Side-chain changes in a minibinder directed at a bacterial biotin attachment protein

The binder covered a surface of the bacterial biotin attachment protein made mostly of β-strands, where valines and threonines lay among several glutamates and a loop lysine. All structures and changes in binding described here were computed from modelled interfaces, and none was measured.

Target sequence: MATEFTMPKLGHLMEEGTVVSWEKDIGETIEKGEILLEIEMDKATMEVESSVSGTVMEILVQEGEVVPVGAPLAIIE

Starting binder, 80 residues: SEEEAAERLQAKKRLIFPRYKTLKKRLRARPTEEALEEVIEELAEAVAEVVEEEEATPEEREDLADLFESQAEMLRKKVQ

Co-folded model of the target and the binder:
Amino acid sequence: MATEFTMPKLGHLMEEGTVVSWEKDIGETIEKGEILLEIEMDKATMEVESSVSGTVMEILVQEGEVVPVGAPLAIIE
Amino acid sequence: SEEEAAERLQAKKRLIFPRYKTLKKRLRARPTEEALEEVIEELAEAVAEVVEEEEATPEEREDLADLFESQAEMLRKKVQ
């Protein structure tokens, strides 16, 4: 089953965040609880853990792009 | 305007992210105190280079310094 991984709300006033780095490439596996990407918001850099295990099928947002909370970032199957 | 200022700052940050990612990968491969010192110094140099070459304003320099400190703290956690 494919899962859309979305930009999480990590701060009280957060409306958007910047993707700093992807920790997995397309075709690599990720385990639940493993760091999937790092984002930047409001002068802080934060690691984001995957909520699911699977294979990264698509990367929908490039490093350096600013996207709103809830925007799909990746497809994990 | 405030929007334009934010976009100029973001453009400068984008110049730092690839260096940070490379340094993070290096530290992950060899998570030693010696490697930590090296990558933090290189990150500081990368930030200083952006400040100089992109002619960062005093306000932008403060924000980039805050970014550096956040990234440095993240790197320190990789060794602990």

Binder helix 1 lay against target T18 to E23, E38, E40 and the stretch around G64, while helix 3 met target K43 to E47. All changes were made in the binder. Each mutant was built from, and compared with, the best design so far, termed the reference.

1. After K21→Q and R28→Y, the binder was predicted to hold the target far more loosely than the reference did. In helix 1, K21 had formed a salt bridge with target E63 and a hydrogen bond to the backbone of target W22, while R28 had paired with target E23. Both replacements were neutral, so lost charge pairing was a likely cause. The mutant could not be placed reliably on the target, leaving its own contacts unknown.

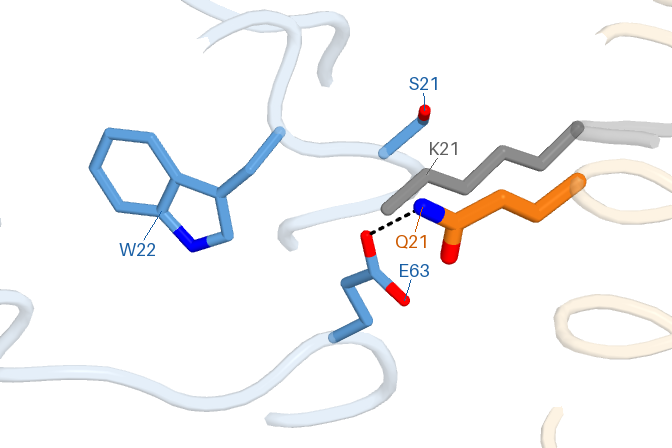
Binder K21→Q beside target S21, W22 and E63, with the old side chain in gray, the new one in orange and target residues in blue. Here and below, any dashes link polar atoms that lie close in one sampled model; the text goes by what most predictions agree on, which may be fewer bonds.

2. R14→Y and F17→L were evaluated together, and the prediction was strongly unfavorable. Binder R14 had hydrogen-bonded to the backbone of target G64, and F17 had rested on target T18 and V20. No dependable binding geometry emerged. Tyrosine may have failed to reproduce the arginine's bond, and leucine may have covered less surface than the ring.

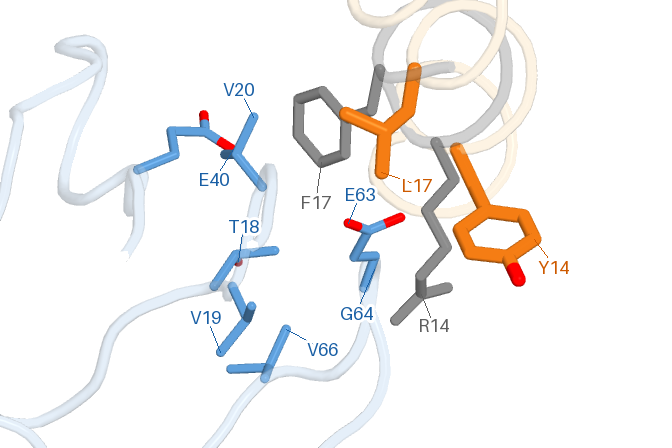
Binder R14→Y and F17→L near target T18, V20, G64 and V66.

3. For the mutant with F17→N, Y20→I, S70→I and K78→R, binding was expected to deteriorate sharply. The binder's F17 and Y20 rings had both covered target V20, and Y20 had hydrogen-bonded to target E38. In helix 3, S70 had bonded to the backbone of target T45, and K78 had paired with target E47. The new contacts were uncertain, but losing both rings and the serine hydroxyl seemed more damaging than exchanging one positive residue for another.

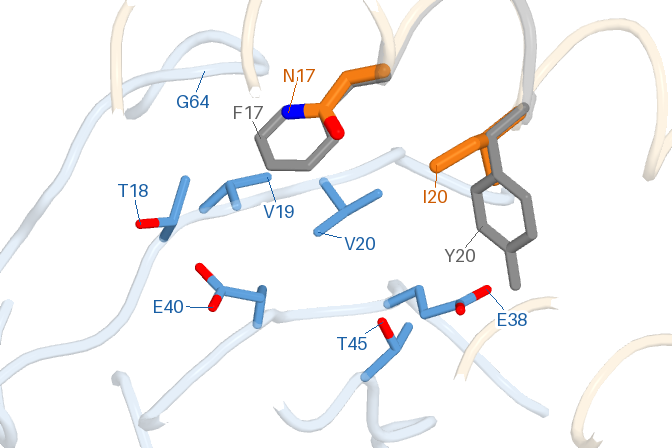
Binder F17→N and Y20→I, overlaid on the reference pose, near target T18, V20 and E38.

4. The predicted outcome of K13→M with R28→H was a large loss of affinity. Binder K13 and R28 had formed salt bridges with target E40 and E23, respectively. Methionine is uncharged and histidine mostly so at neutral pH, which suggested that these glutamates lost their partners, although no trustworthy model of the complex confirmed it.

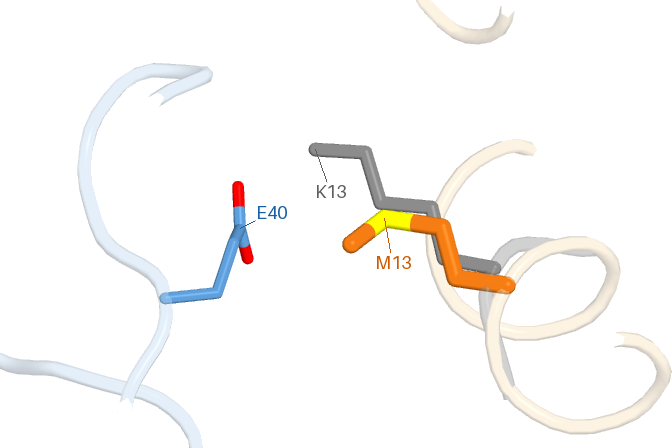
Binder K13→M, overlaid on the reference pose, beside target E40.

5. When Y20→S and K24→N were introduced, the modelled complex was much weaker. Binder K24 had bridged target E23 and E38 and hydrogen-bonded to target S21, while Y20 had contacted target V20 and E38. The mutant's placement was unresolved, but both new side chains were probably too short to span those distances, and asparagine lacked the charge.

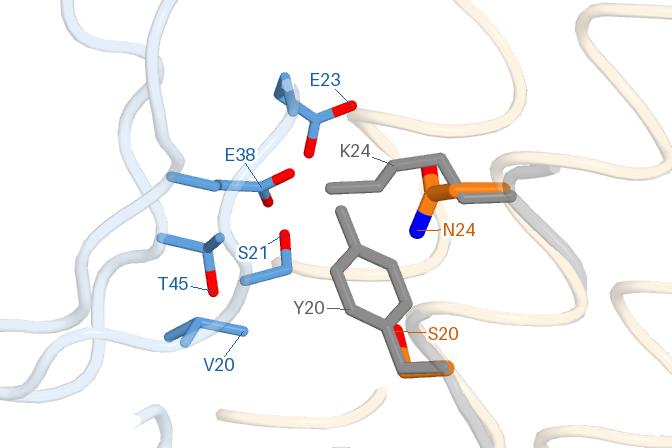
Binder Y20→S and K24→N, overlaid on the reference pose, near target V20, S21, E23 and E38.

6. With Q10→L and S70→A, the binder's computed grip on the target was far looser than that of the reference. Binder Q10 had hydrogen-bonded to target T18 and touched target V66, and S70 had bonded to the backbone of target T45. Neither new side chain could form a hydrogen bond. Without a credible structure, this mutant alone could not show which loss mattered.

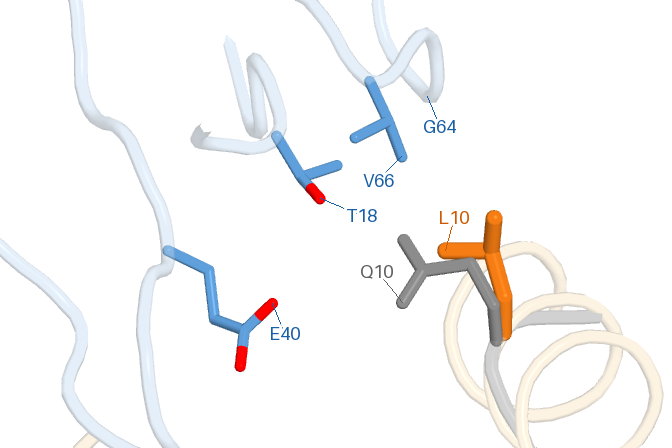
Binder Q10→L, overlaid on the reference pose, near target T18 and V66.

7. Q10→R, K24→R, S70→R and Q71→L were assessed as a set, with a strongly unfavorable prediction. Binder Q71 had only grazed target T45, whereas Q10, K24 and S70 had hydrogen-bonded to target T18, S21 and T45, respectively. The new arrangement was uncertain. Arginine may have been too long for position 70, where serine had sat close to the target backbone.

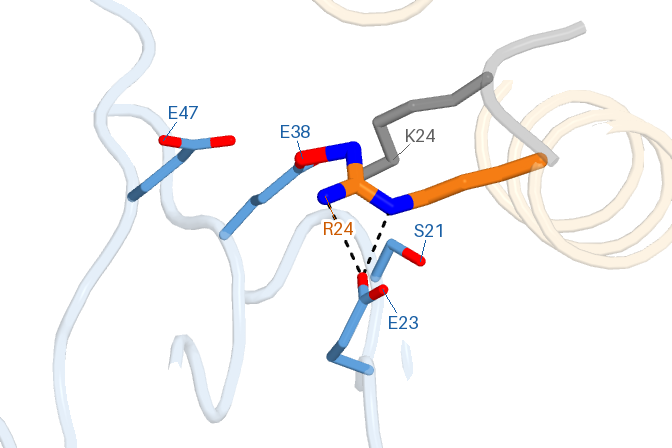
Binder K24→R among target S21, E23, E38 and E47.

8. For the combination of K13→H, R14→N, K24→N and M74→S, predicted binding fell steeply. The helix 1 changes removed long, positive side chains that had reached target E40, G64, E23 and E38. Binder M74 had lain against target M46 and E47. Both charge pairing and packing plausibly suffered, though the modelling did not settle on a complex.

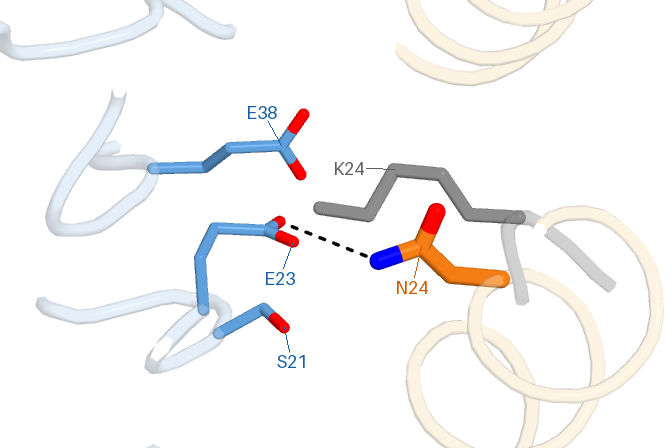
Binder K24→N beside target S21, E23 and E38.

9. F17→L with D66→E gave a predicted loss of affinity. Binder F17 had covered target T18 and V20, and D66 had formed a salt bridge with target K43. The changes kept hydrophobicity and charge, respectively, which may explain why the decline was smaller than in the preceding mutants. Altered side-chain shape was a possible cause, but the new contacts could not be established.

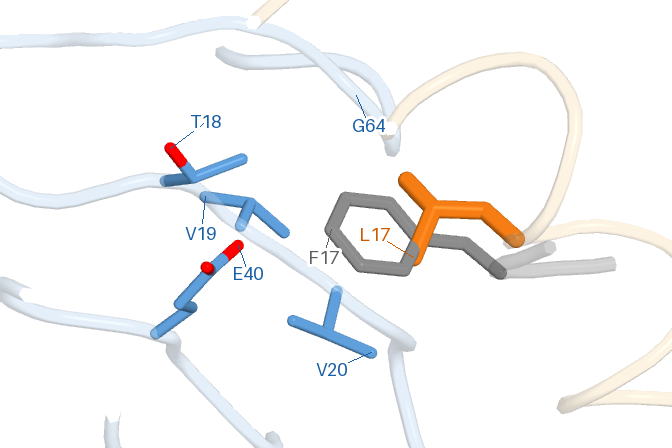
Binder F17→L near target T18, V20, E40 and G64.

10. When F17→L, K24→R, M74→L and K78→Y were introduced, the computed complex was far weaker. Tyrosine could not keep the salt bridge from binder K78 to target E47. The other changes reshaped side chains that had met target V20, E38 and M46, among others. No reliable structure showed which was responsible, although every mutant carrying F17→L had now fared poorly.

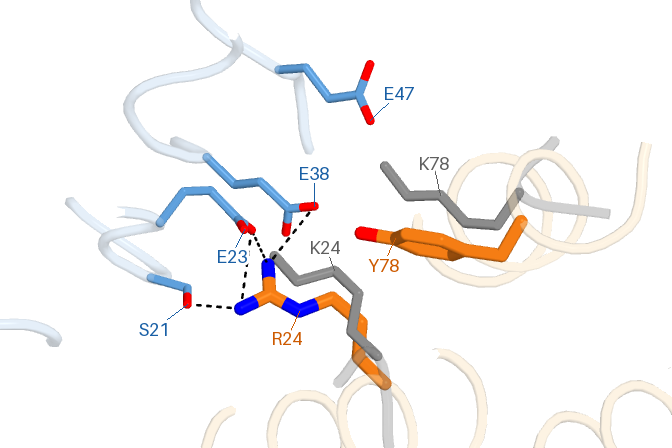
Binder K24→R and K78→Y with target S21, E23, E38 and E47.

11. After K13→I and F17→W, the binder was expected to hold on much more loosely than the reference. Isoleucine removed the charge that had paired with target E40, and tryptophan may have been too bulky for the space over target T18 and V20. With the binding mode undetermined, either explanation remained possible.

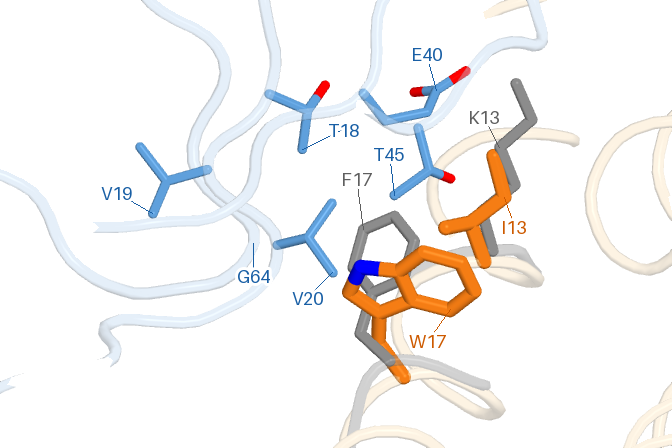
Binder K13→I and F17→W, overlaid on the reference pose, near target T18, V20 and E40.

12. Q10→L and Q71→M were evaluated together, and the prediction was strongly favorable. Binder L10 gave up the hydrogen bond to target T18 but stayed against target V66, a suitable nonpolar partner. Binder M71 brushed target V20 as well as T45, and the salt bridge from binder D66 to target K43 was lost. Better hydrophobic matching may have helped, though these modest contacts did not fully explain the size of the gain. Because mutant 6 also carried Q10→L, its decline now pointed toward S70→A. This mutant became the reference, carrying L10 and M71 forward.

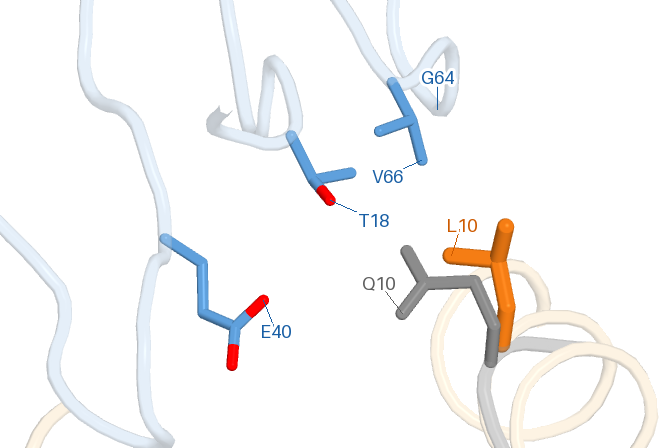
Binder Q10→L near target T18, G64 and V66.

13. For the mutant with F17→N and M71→Q, binding was predicted to deteriorate greatly. In the reference, binder F17 had lain against target T18, V20 and G64, a patch that a small polar asparagine would probably cover poorly. The second change restored the starting glutamine in place of a methionine with only light contacts. The mutant had no well-defined position on the target, and the two effects could not be separated.

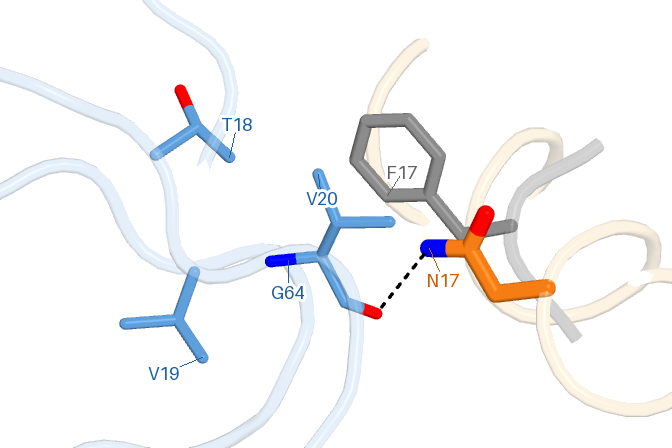
Binder F17→N beside target T18, V19, V20 and G64.

14. The computed outcome of L10→M, R28→L, D63→N and S70→E was a large drop in affinity. The changes removed the charges by which binder R28 and D63 had paired with target E23 and K43. Binder S70 had nestled against target A44 and hydrogen-bonded to both the backbone and side chain of target T45. A longer, charged glutamate may have fitted badly there, although its placement was not dependable.

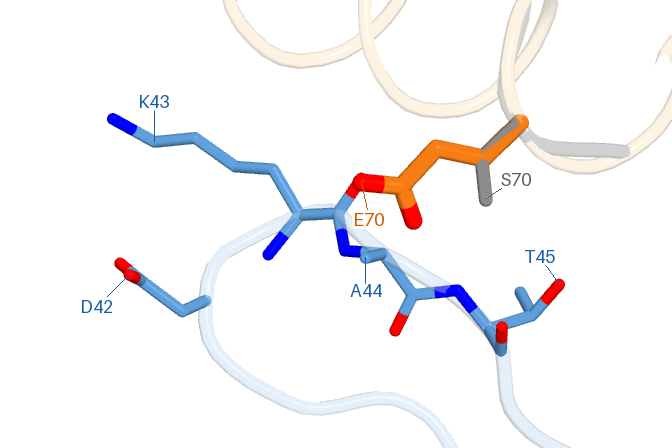
Binder S70→E, overlaid on the reference pose, near target K43, A44 and T45.

15. When F17→Y, T22→R, E37→R and D66→I were introduced, the modelled complex was tighter. Binder Y17 kept the ring's contacts with target T18, V20 and G64 and added a hydrogen bond to target E40. Binder I66 rested against target K43, which D66 had only skimmed in the reference, while binder S70 lost its contact with target A44. Binder R22 and R37, in helices 1 and 2, made no lasting contact, though their charge may have suited this acidic surface. The added hydrogen bond and packing were plausible contributors, but no change was tested alone. All four were carried into the new reference.

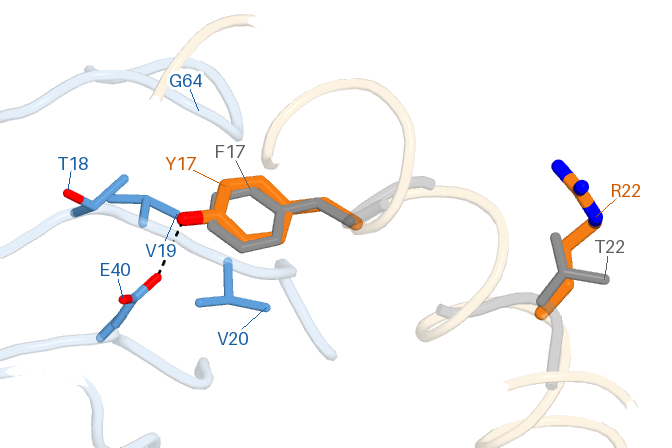
Binder F17→Y and T22→R, shown with target T18, V20, E40 and G64.

16. After L10→E, R14→E, D63→S and S70→Y, the predicted hold on the target was far looser than that of the reference. Binder L10 and R14 had contacted target V66 and G64, and glutamates there would bring negative charge toward an already acidic surface. Binder S63 could not form the salt bridge with target K43, and Y70 may have crowded target T45. These remained inferences, since no convincing bound structure was obtained.

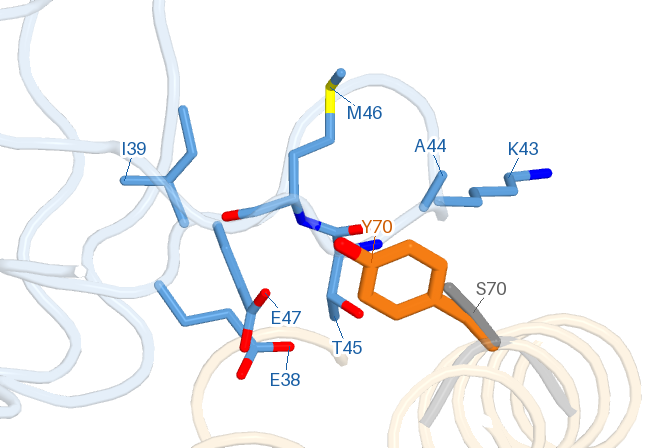
Binder S70→Y, overlaid on the reference pose, near target E38, A44, T45 and M46.

17. For the mutant with L10→R, R14→Q, D63→N and K78→R, binding was expected to worsen greatly, although many contacts persisted. Binder R10 still lay against target V66, but placed a charged residue beside a nonpolar one. Binder Q14 kept the backbone hydrogen bond to target G64 but no longer packed there. Binder N63 touched target K43 with a hydrogen bond in place of the salt bridge, and R78 still paired with target E47. Several small penalties may have added up, but the contacts did not clearly account for so large a decline.

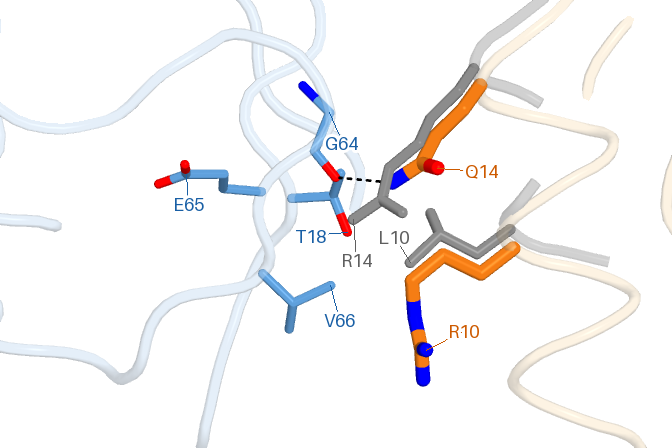
Binder L10→R and R14→Q near target T18, G64, E65 and V66.

The best design overall was mutant 15, which was predicted to bind far better than the starting binder. It carried Q10→L, F17→Y, T22→R, E37→R, D66→I and Q71→M, and its interface was modelled with confidence.

Final sequence: SEEEAAERLLAKKRLIYPRYKRLKKRLRARPTEEALREVIEELAEAVAEVVEEEEATPEEREDLAILFESMAEMLRKKVQ

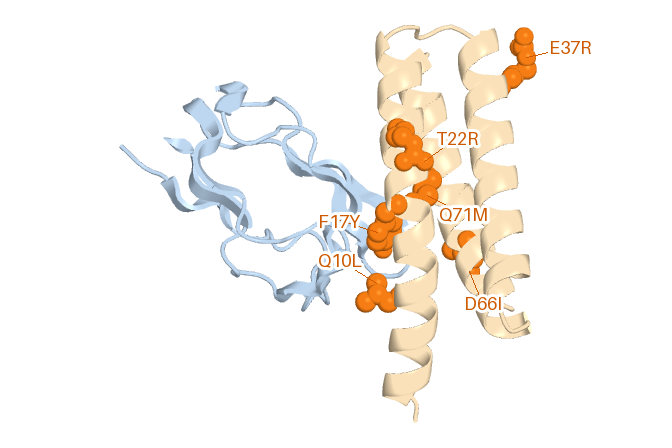
The final complex, with the target in pale blue, the binder in pale orange and side chains that differ from the start as orange spheres.

Every mutant combined several changes, so preferences at single positions were inferred. In helix 1, the predictions favored aromatic rings at binder positions 17 and 20 over target V20, with tyrosine hydroxyls reaching target E40 and E38, and leucine at position 10 against target V66. Around these they favored long, positive side chains: binder K13 for target E40, K21 for target E63, K24 for target E23 and E38, R28 for target E23, and R14 for the backbone of target G64.

In helix 3, the predictions favored a small hydroxyl-bearing residue at binder position 70 for target T45, with methionine beside it at 71. They also favored an acid at 63 and a nonpolar residue at 66 for target K43, and retained binder M74 and K78 against target E47 and L67 against target E40. Changes to avoid, judging by the mutants with weaker predicted binding, were neutralizing or reversing the positive charges of helix 1, replacing its aromatic rings with smaller side chains, placing a charge at position 10, and exchanging S70 for alanine or a bulkier residue.